Side-chain replacements in a minibinder against Pseudomonas QslA

A phenylalanine, flanked in its helix by another phenylalanine and a tryptophan, marks the middle of this binding site. The target is a LasR-specific antiactivator QslA domain-containing protein from Pseudomonas, possibly just one domain of it. All complexes here are computer models, and the outcomes drawn from them are predictions rather than measurements.

Target sequence: MGSTQPKHPGEYWGHVAPADGQPGMAMDWPVDCQPAMDAAVRHVERWFDEQGYSSNLWAAFFAGRSEQESYTQRVAYEAAFFWRVQQRLMGTAASAVLHA

Starting binder, 81 residues: RRRWLTVSLSAFRRLSPEQRDDLKDFLEYLNRYYRDHPDRYRRFRQFRFVFQFFQGLYAYLLYGGDDYPDSDEDFRFEVDD

The predicted pose of the binder on its target:
């Protein structure tokens, strides 16, 4: 319940959930980056799953990134975007060693 | 010690030809951008296996993806640790 409360710089936790047999990732940020990371995941999911999604992968990436208010939130968006793309495409046999 | 990463062929085969071309363009830019901007690469150092995966996937899409018969085996490539 208290995940929205202010923290010291560097104490905001942000993450991408595990999915598709791949591990999640988490990073500490100086500001609340979870909405930026969630937006990145949504754009990637739409590109993979929605045939009529109007943008190519770069268009989805830049559109979502341009909407983030700060440099740090844009960096978090990029990290989550790249992580979700690899989750959708990496095979399960090798991925188990990435986060051991 | 040898390590490898695997491309999910089932995920790749579900992509349309247009999505596969789009992915090639995305990976080409991404690989070049982070090579040319080492400060951003260092910021994502914990992602090195992800970027190695993107490099291997890009090579697969350029050189390997069309030359092999249909197979149930995922494509694998060796990476540096």
């Amino acid at each position: 319940m208290g995940s929205t409360q202010p923290k010291h710089p560097g104490e905001y936790w942000g993450h991408v959930a595990p999915a598709d047999g791949q591990p999640g990732m988490a990073m500490d940020w100086p500001v609340d980056c979870q909405p930026a990371m969630d937006a990145a995941v949504r754009h990637v999911e739409r590109w993979f799953d929605e045939q009529g999604y109007s943008s190519n992968l770069w268009a989805a990436f830049f559109a979502g990134r341009s909407e983030q208010e700060s440099y740090t939130q844009r960096v978090a968006y990029e990290a989550a975007f790249f992580w979700r793309v690899q989750q959708r495409l990496m095979g399960t046999a090798a991925s188990a060693v990435l986060h051991a | 010690r040898r390590r490898w990463l695997t491309v999910s062929l089932s995920a790749f085969r579900r992509l349309s030809p247009e999505q596969r071309d789009d992915l090639k363009d995305f990976l080409e830019y991404l690989n070049r951008y982070y090579r040319d901007h080492p400060d951003r690469y260092r910021r994502f150092r914990q992602f090195r296996f992800v970027f190695q995966f993107f490099q291997g996937l890009y090579a697969y899409l350029l050189y390997g993806g069309d030359d092999y018969p249909d197979s149930d085996e995922d494509f694998r490539f060796e990476v540096d640790d």

That central phenylalanine is the target's Phe82. Each variant carries one replacement in the binder and is compared with the parent sequence, meaning the best design so far.

Problem: The binder's loop residue Gln46 only grazes the target's Ala26 and Met27. What does Q46F do?

Solution: It is predicted to be tolerated, and the parent sequence stays. The ring packs against the target's Met25, Met27, Ala79 and Trp83, a chemically suitable patch, yet these extra contacts bring no clear benefit.

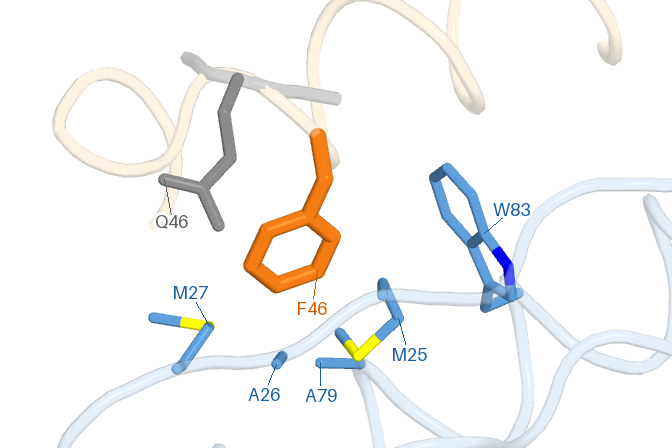
Q46F, old side chain gray and new orange, with the target's Met25, Ala26, Met27, Ala79 and Trp83 in blue. Throughout, dashed lines are the polar contacts of just the one model drawn; only those that persist from model to model count as bonds in the text.

Problem: Phe54, in the binder's third helix, rests on the target's Phe82, Val85 and Gln86. How does F54E fare?

Solution: The replacement is predicted to be severely damaging and is dropped. No reliable bound arrangement emerges, probably because a charged carboxylate is costly to bury against this largely nonpolar surface.

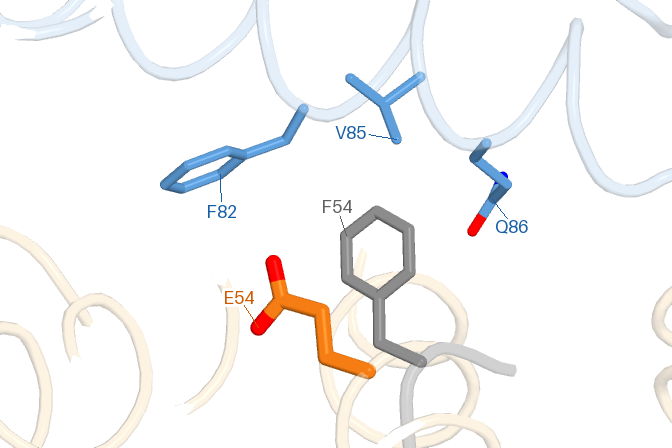
F54E beside the target's Phe82, Val85 and Gln86.

Problem: The binder's loop residue Phe44 touches the target's Val75. What follows from F44L?

Solution: Leucine is predicted to be tolerated, leaving the parent sequence unchanged. It packs on the target's Met27 and Trp29 instead, which suggests that this loop can find other nonpolar partners.

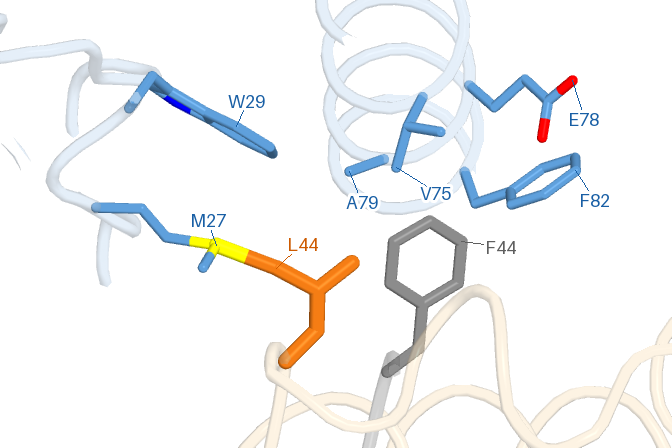
F44L with the target's Met27, Trp29 and Val75.

Problem: Thr6, in the binder's first strand, packs on the target's Gly91, and their backbones share a hydrogen bond. What is the effect of T6R?

Solution: The variant is set aside, as the change is predicted to be damaging. Arginine merely brushes the target's Ala94, and backbone bonds vanish both here and between the binder's Ser8 and the target's Leu89. Threonine, whose branched side chain favors strands, may help align this edge.

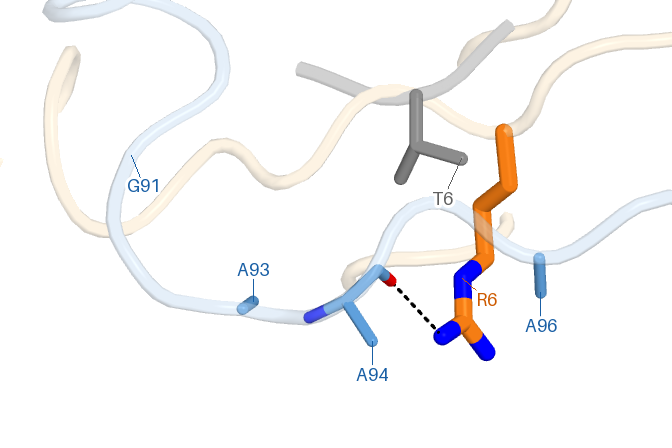
T6R near the target's Gly91 and Ala94.

Problem: Leu30, in the binder's second helix, packs on the target's Phe82. How does L30F compare?

Solution: It is predicted to be advantageous and joins the parent sequence. The new ring keeps the same partner, plausibly covering it better through aromatic packing. The binder's Tyr41 also gains contact with the target's Val75 and a hydrogen bond to its Glu78.

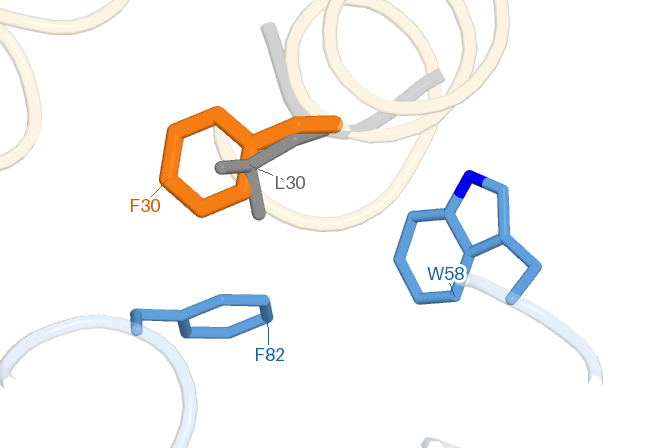
L30F with the target's Trp58 and Phe82.

Problem: The binder's loop residue Arg43 packs on the target's Met27 and hydrogen-bonds to the backbone of its Asp28. What happens with R43Q?

Solution: Glutamine is predicted to be tolerated but is not adopted. The packing survives without the hydrogen bond, so neither that bond nor the positive charge seems essential.

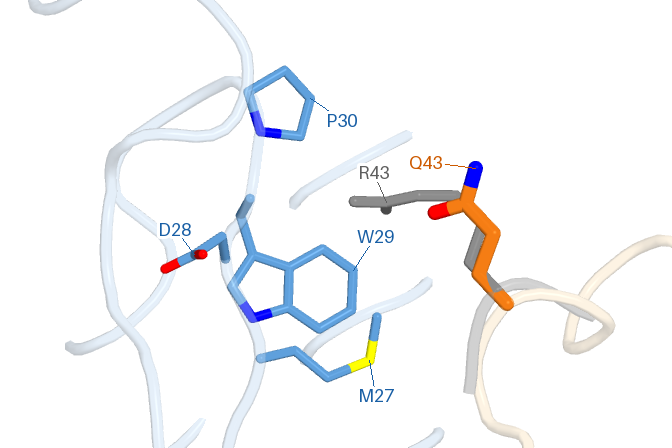
R43Q beside the target's Met27 and Asp28.

Problem: Phe53, in the binder's third helix, lies against the target's Gln86, Leu89 and Met90. What does F53L do?

Solution: This replacement is predicted to be damaging, so the parent sequence stands. Leucine retains the target's Gln86 and Met90 but misses Leu89, and the binder's Thr6 loses its bonds to the target's Gly91. Leucine apparently gives up the ring's reach and offers nothing in return.

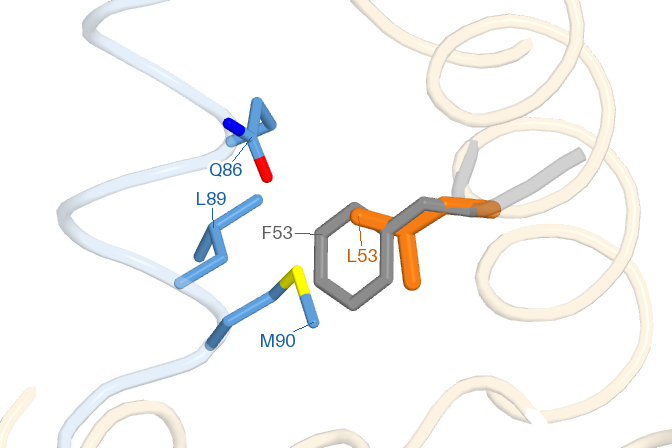
F53L with the target's Gln86, Leu89 and Met90.

Problem: Starting again from the binder's Phe53, with the same partners, how does F53T fare?

Solution: Threonine is predicted to be advantageous, and the parent sequence becomes L30F+F53T. It hydrogen-bonds to the target's Gln86 and still packs on Met90, while the binder's Phe12 now meets the target's Leu89. Its hydroxyl, which leucine lacks, probably makes up for the missing ring.

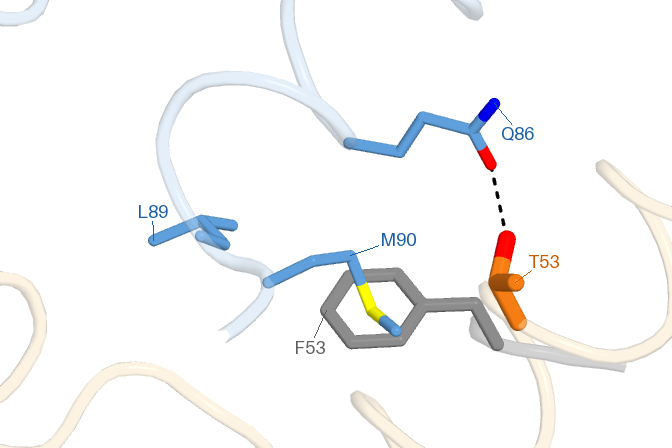
F53T with the target's Gln86, Leu89 and Met90.

Problem: Asp22, in the binder's second helix, fits against the target's Trp47, Asn56 and Leu57. What comes of D22E?

Solution: Although the charge is preserved, the change is predicted to be damaging and is discarded. Glutamate keeps the target's Trp47 but trades the other partners for Ser55, and the binder's Ser8 and Ala11 lose the target's Leu89. The longer side chain may crowd this spot.

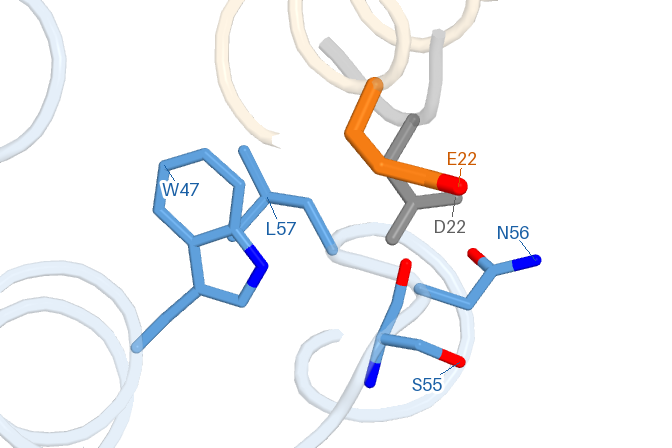
D22E among the target's Trp47, Ser55, Asn56 and Leu57.

Problem: Phe26, in the same binder helix, nestles among the target's Leu57, Trp58, Phe61, Phe81 and Phe82. What is expected of F26M?

Solution: Methionine is predicted to be severely damaging and is not kept. The binder has no dependable modelled placement. A slender, flexible chain, though hydrophobic, probably cannot fill this aromatic pocket as a flat ring does.

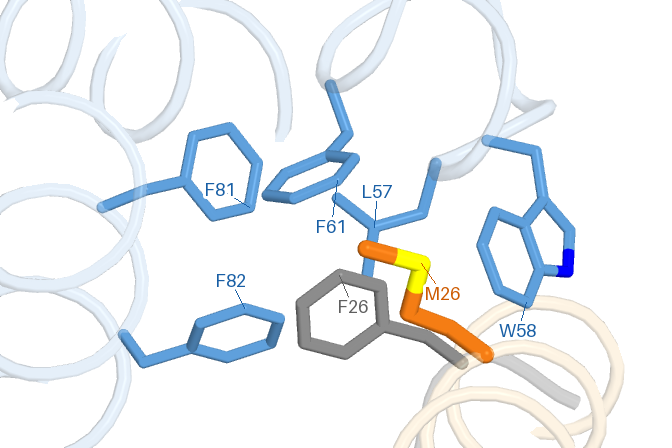
F26M amid the target's Leu57, Trp58, Phe61, Phe81 and Phe82.

Problem: Gln19, also in the binder's second helix, packs on the target's Trp47 and hydrogen-bonds to its backbone. How does Q19L turn out?

Solution: The parent sequence remains, since leucine is predicted to be highly damaging. It still touches the tryptophan but cannot supply the hydrogen bond, which likely anchors this end of the helix.

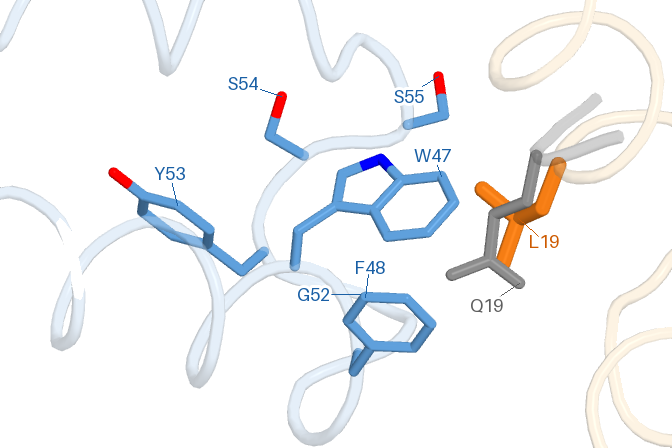
Q19L near the target's Trp47 and Phe48.

Problem: Tyr29, further along that binder helix, leans on the target's Trp58. What does Y29W change?

Solution: It is predicted to be tolerated and is not carried forward. The larger ring also reaches the target's Phe61 and Phe62, but the binder's Tyr34 loses its hydrogen bond to the target's Arg65. Gain and loss may cancel.

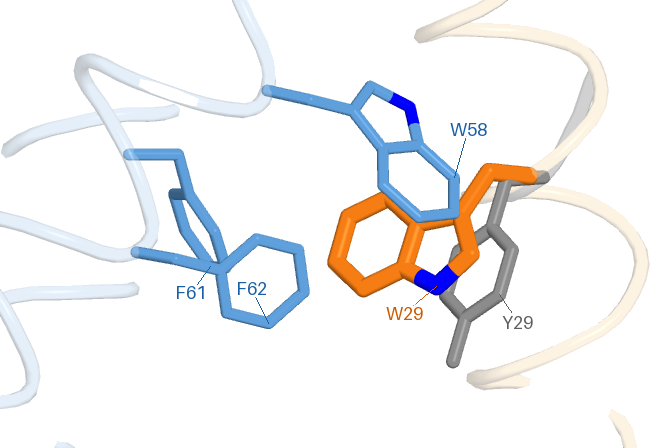
Y29W with the target's Trp58, Phe61 and Phe62.

Problem: The binder's loop residue Asp74 has no lasting contact with the target. What is the outcome of D74H?

Solution: Histidine is predicted to be damaging and is left out. It makes no steady contact either, yet the binder's Thr6 and Ser8 lose their backbone bonds to the target. Contacts at the replaced position do not explain this.

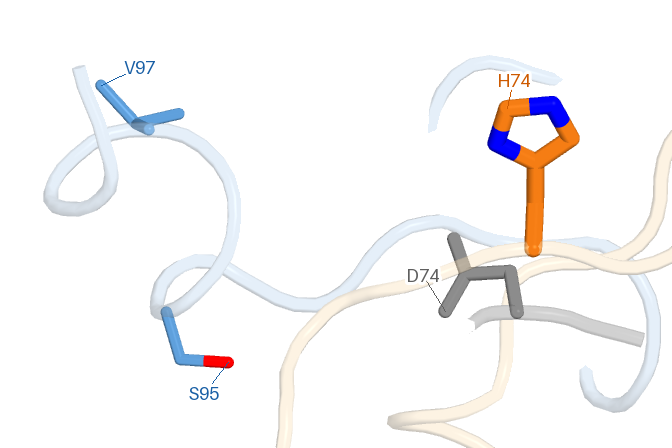
D74H with the target's Ser95 and Val97.

Problem: At that same noncontacting Asp74 of the binder, how does D74E fare?

Solution: It too is predicted to be damaging, and aspartate stays. Glutamate just skims the target's Ala93, and the binder's Thr6 again loses its backbone bond. Charge alone seems insufficient, so aspartate may be shaping the binder's own loop.

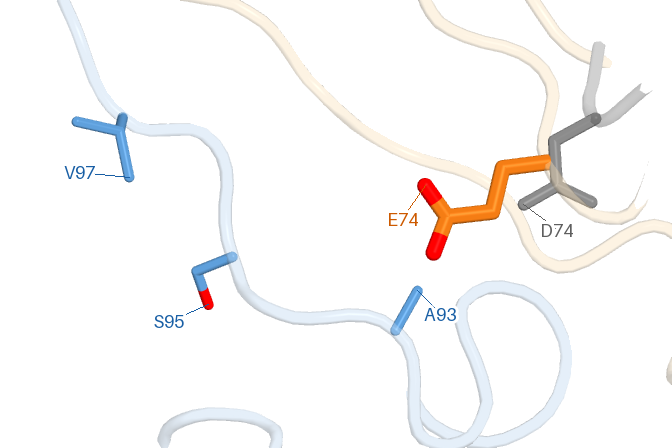
D74E near the target's Ala93, Ser95 and Val97.

Problem: Tyr34, in the binder's second helix, hydrogen-bonds to the target's Arg65 and packs on its Phe82. What follows from Y34V?

Solution: The replacement is predicted to be damaging and is passed over. Valine holds no steady contact, presumably because it is too short to reach the ring and has no hydroxyl for the arginine.

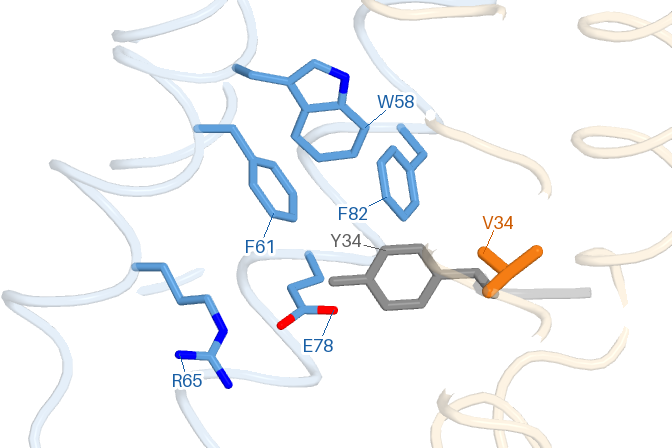
Y34V with the target's Arg65 and Phe82.

Problem: The binder's loop residue Arg40 forms a salt bridge with the target's Glu78, packs on its Tyr71 and Val75, and sits near its like-charged Arg65. What does R40D do?

Solution: Reversing the charge is predicted to be severely damaging, so arginine is retained. Aspartate scarcely reaches the target's Tyr71, and both salt bridge and packing disappear. Pairing with the glutamate likely matters more than avoiding the neighboring positive charge.

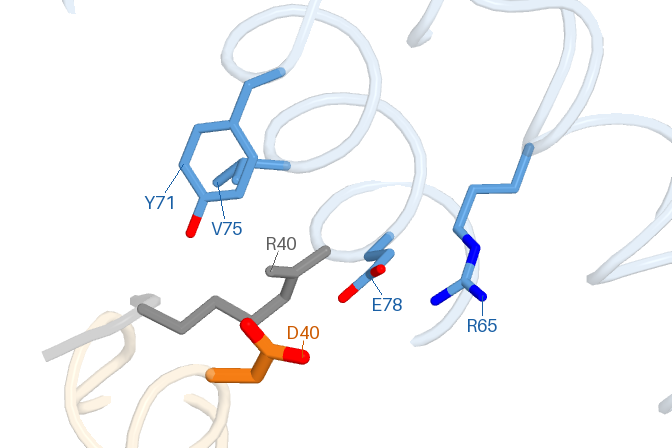
R40D among the target's Arg65, Tyr71, Val75 and Glu78.

Problem: In the current parent sequence, the binder's Phe44 contacts the target's Met25, Met27, Ala79 and Trp83. How does F44I compare?

Solution: Isoleucine is predicted to be tolerated, and the parent sequence holds. It keeps only the target's Met27, while the binder's Gln46 and Phe47 pick up the target's Met25 and Ala79. As with leucine, a smaller hydrophobic side chain appears sufficient.

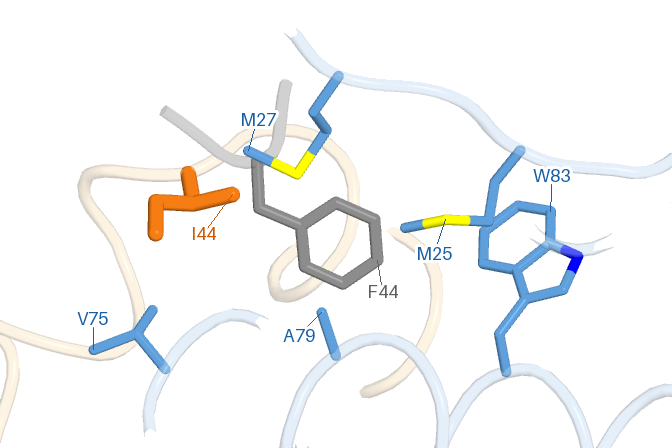
F44I with the target's Met25, Met27, Ala79 and Trp83.

The best design overall is L30F+F53T, which is predicted to improve on the starting binder and has a confidently modelled interface.

Final sequence: RRRWLTVSLSAFRRLSPEQRDDLKDFLEYFNRYYRDHPDRYRRFRQFRFVFQTFQGLYAYLLYGGDDYPDSDEDFRFEVDD

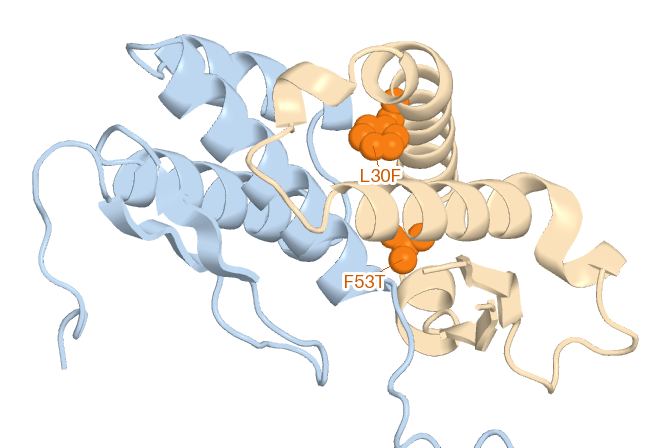
The whole final complex, target pale blue and binder pale orange, with the replaced side chains as orange spheres.

The predictions favor aromatic packing around the target's Phe82, supplied by the binder's Phe26, Phe30, Tyr34 and Phe54. Around that core they favor well-placed polar groups: the binder's Gln19 at the backbone of the target's Trp47, with a short Asp22 nearby, its Tyr34 hydroxyl at the target's Arg65, its Arg40 at the target's Glu78, and its Thr53 at the target's Gln86. They also favor keeping the binder's Thr6 and Ser8 paired with the target's backbone at Gly91 and Leu89, and leaving the binder's Asp74 alone. Binder positions 29, 43, 44 and 46 accept the replacements tried, without clear gain.

In these models, the changes to avoid are burying a charge in the core, exchanging a core ring for a slimmer or shorter side chain, removing the hydrogen-bonding group at binder position 19, and facing the target's Glu78 with an acid.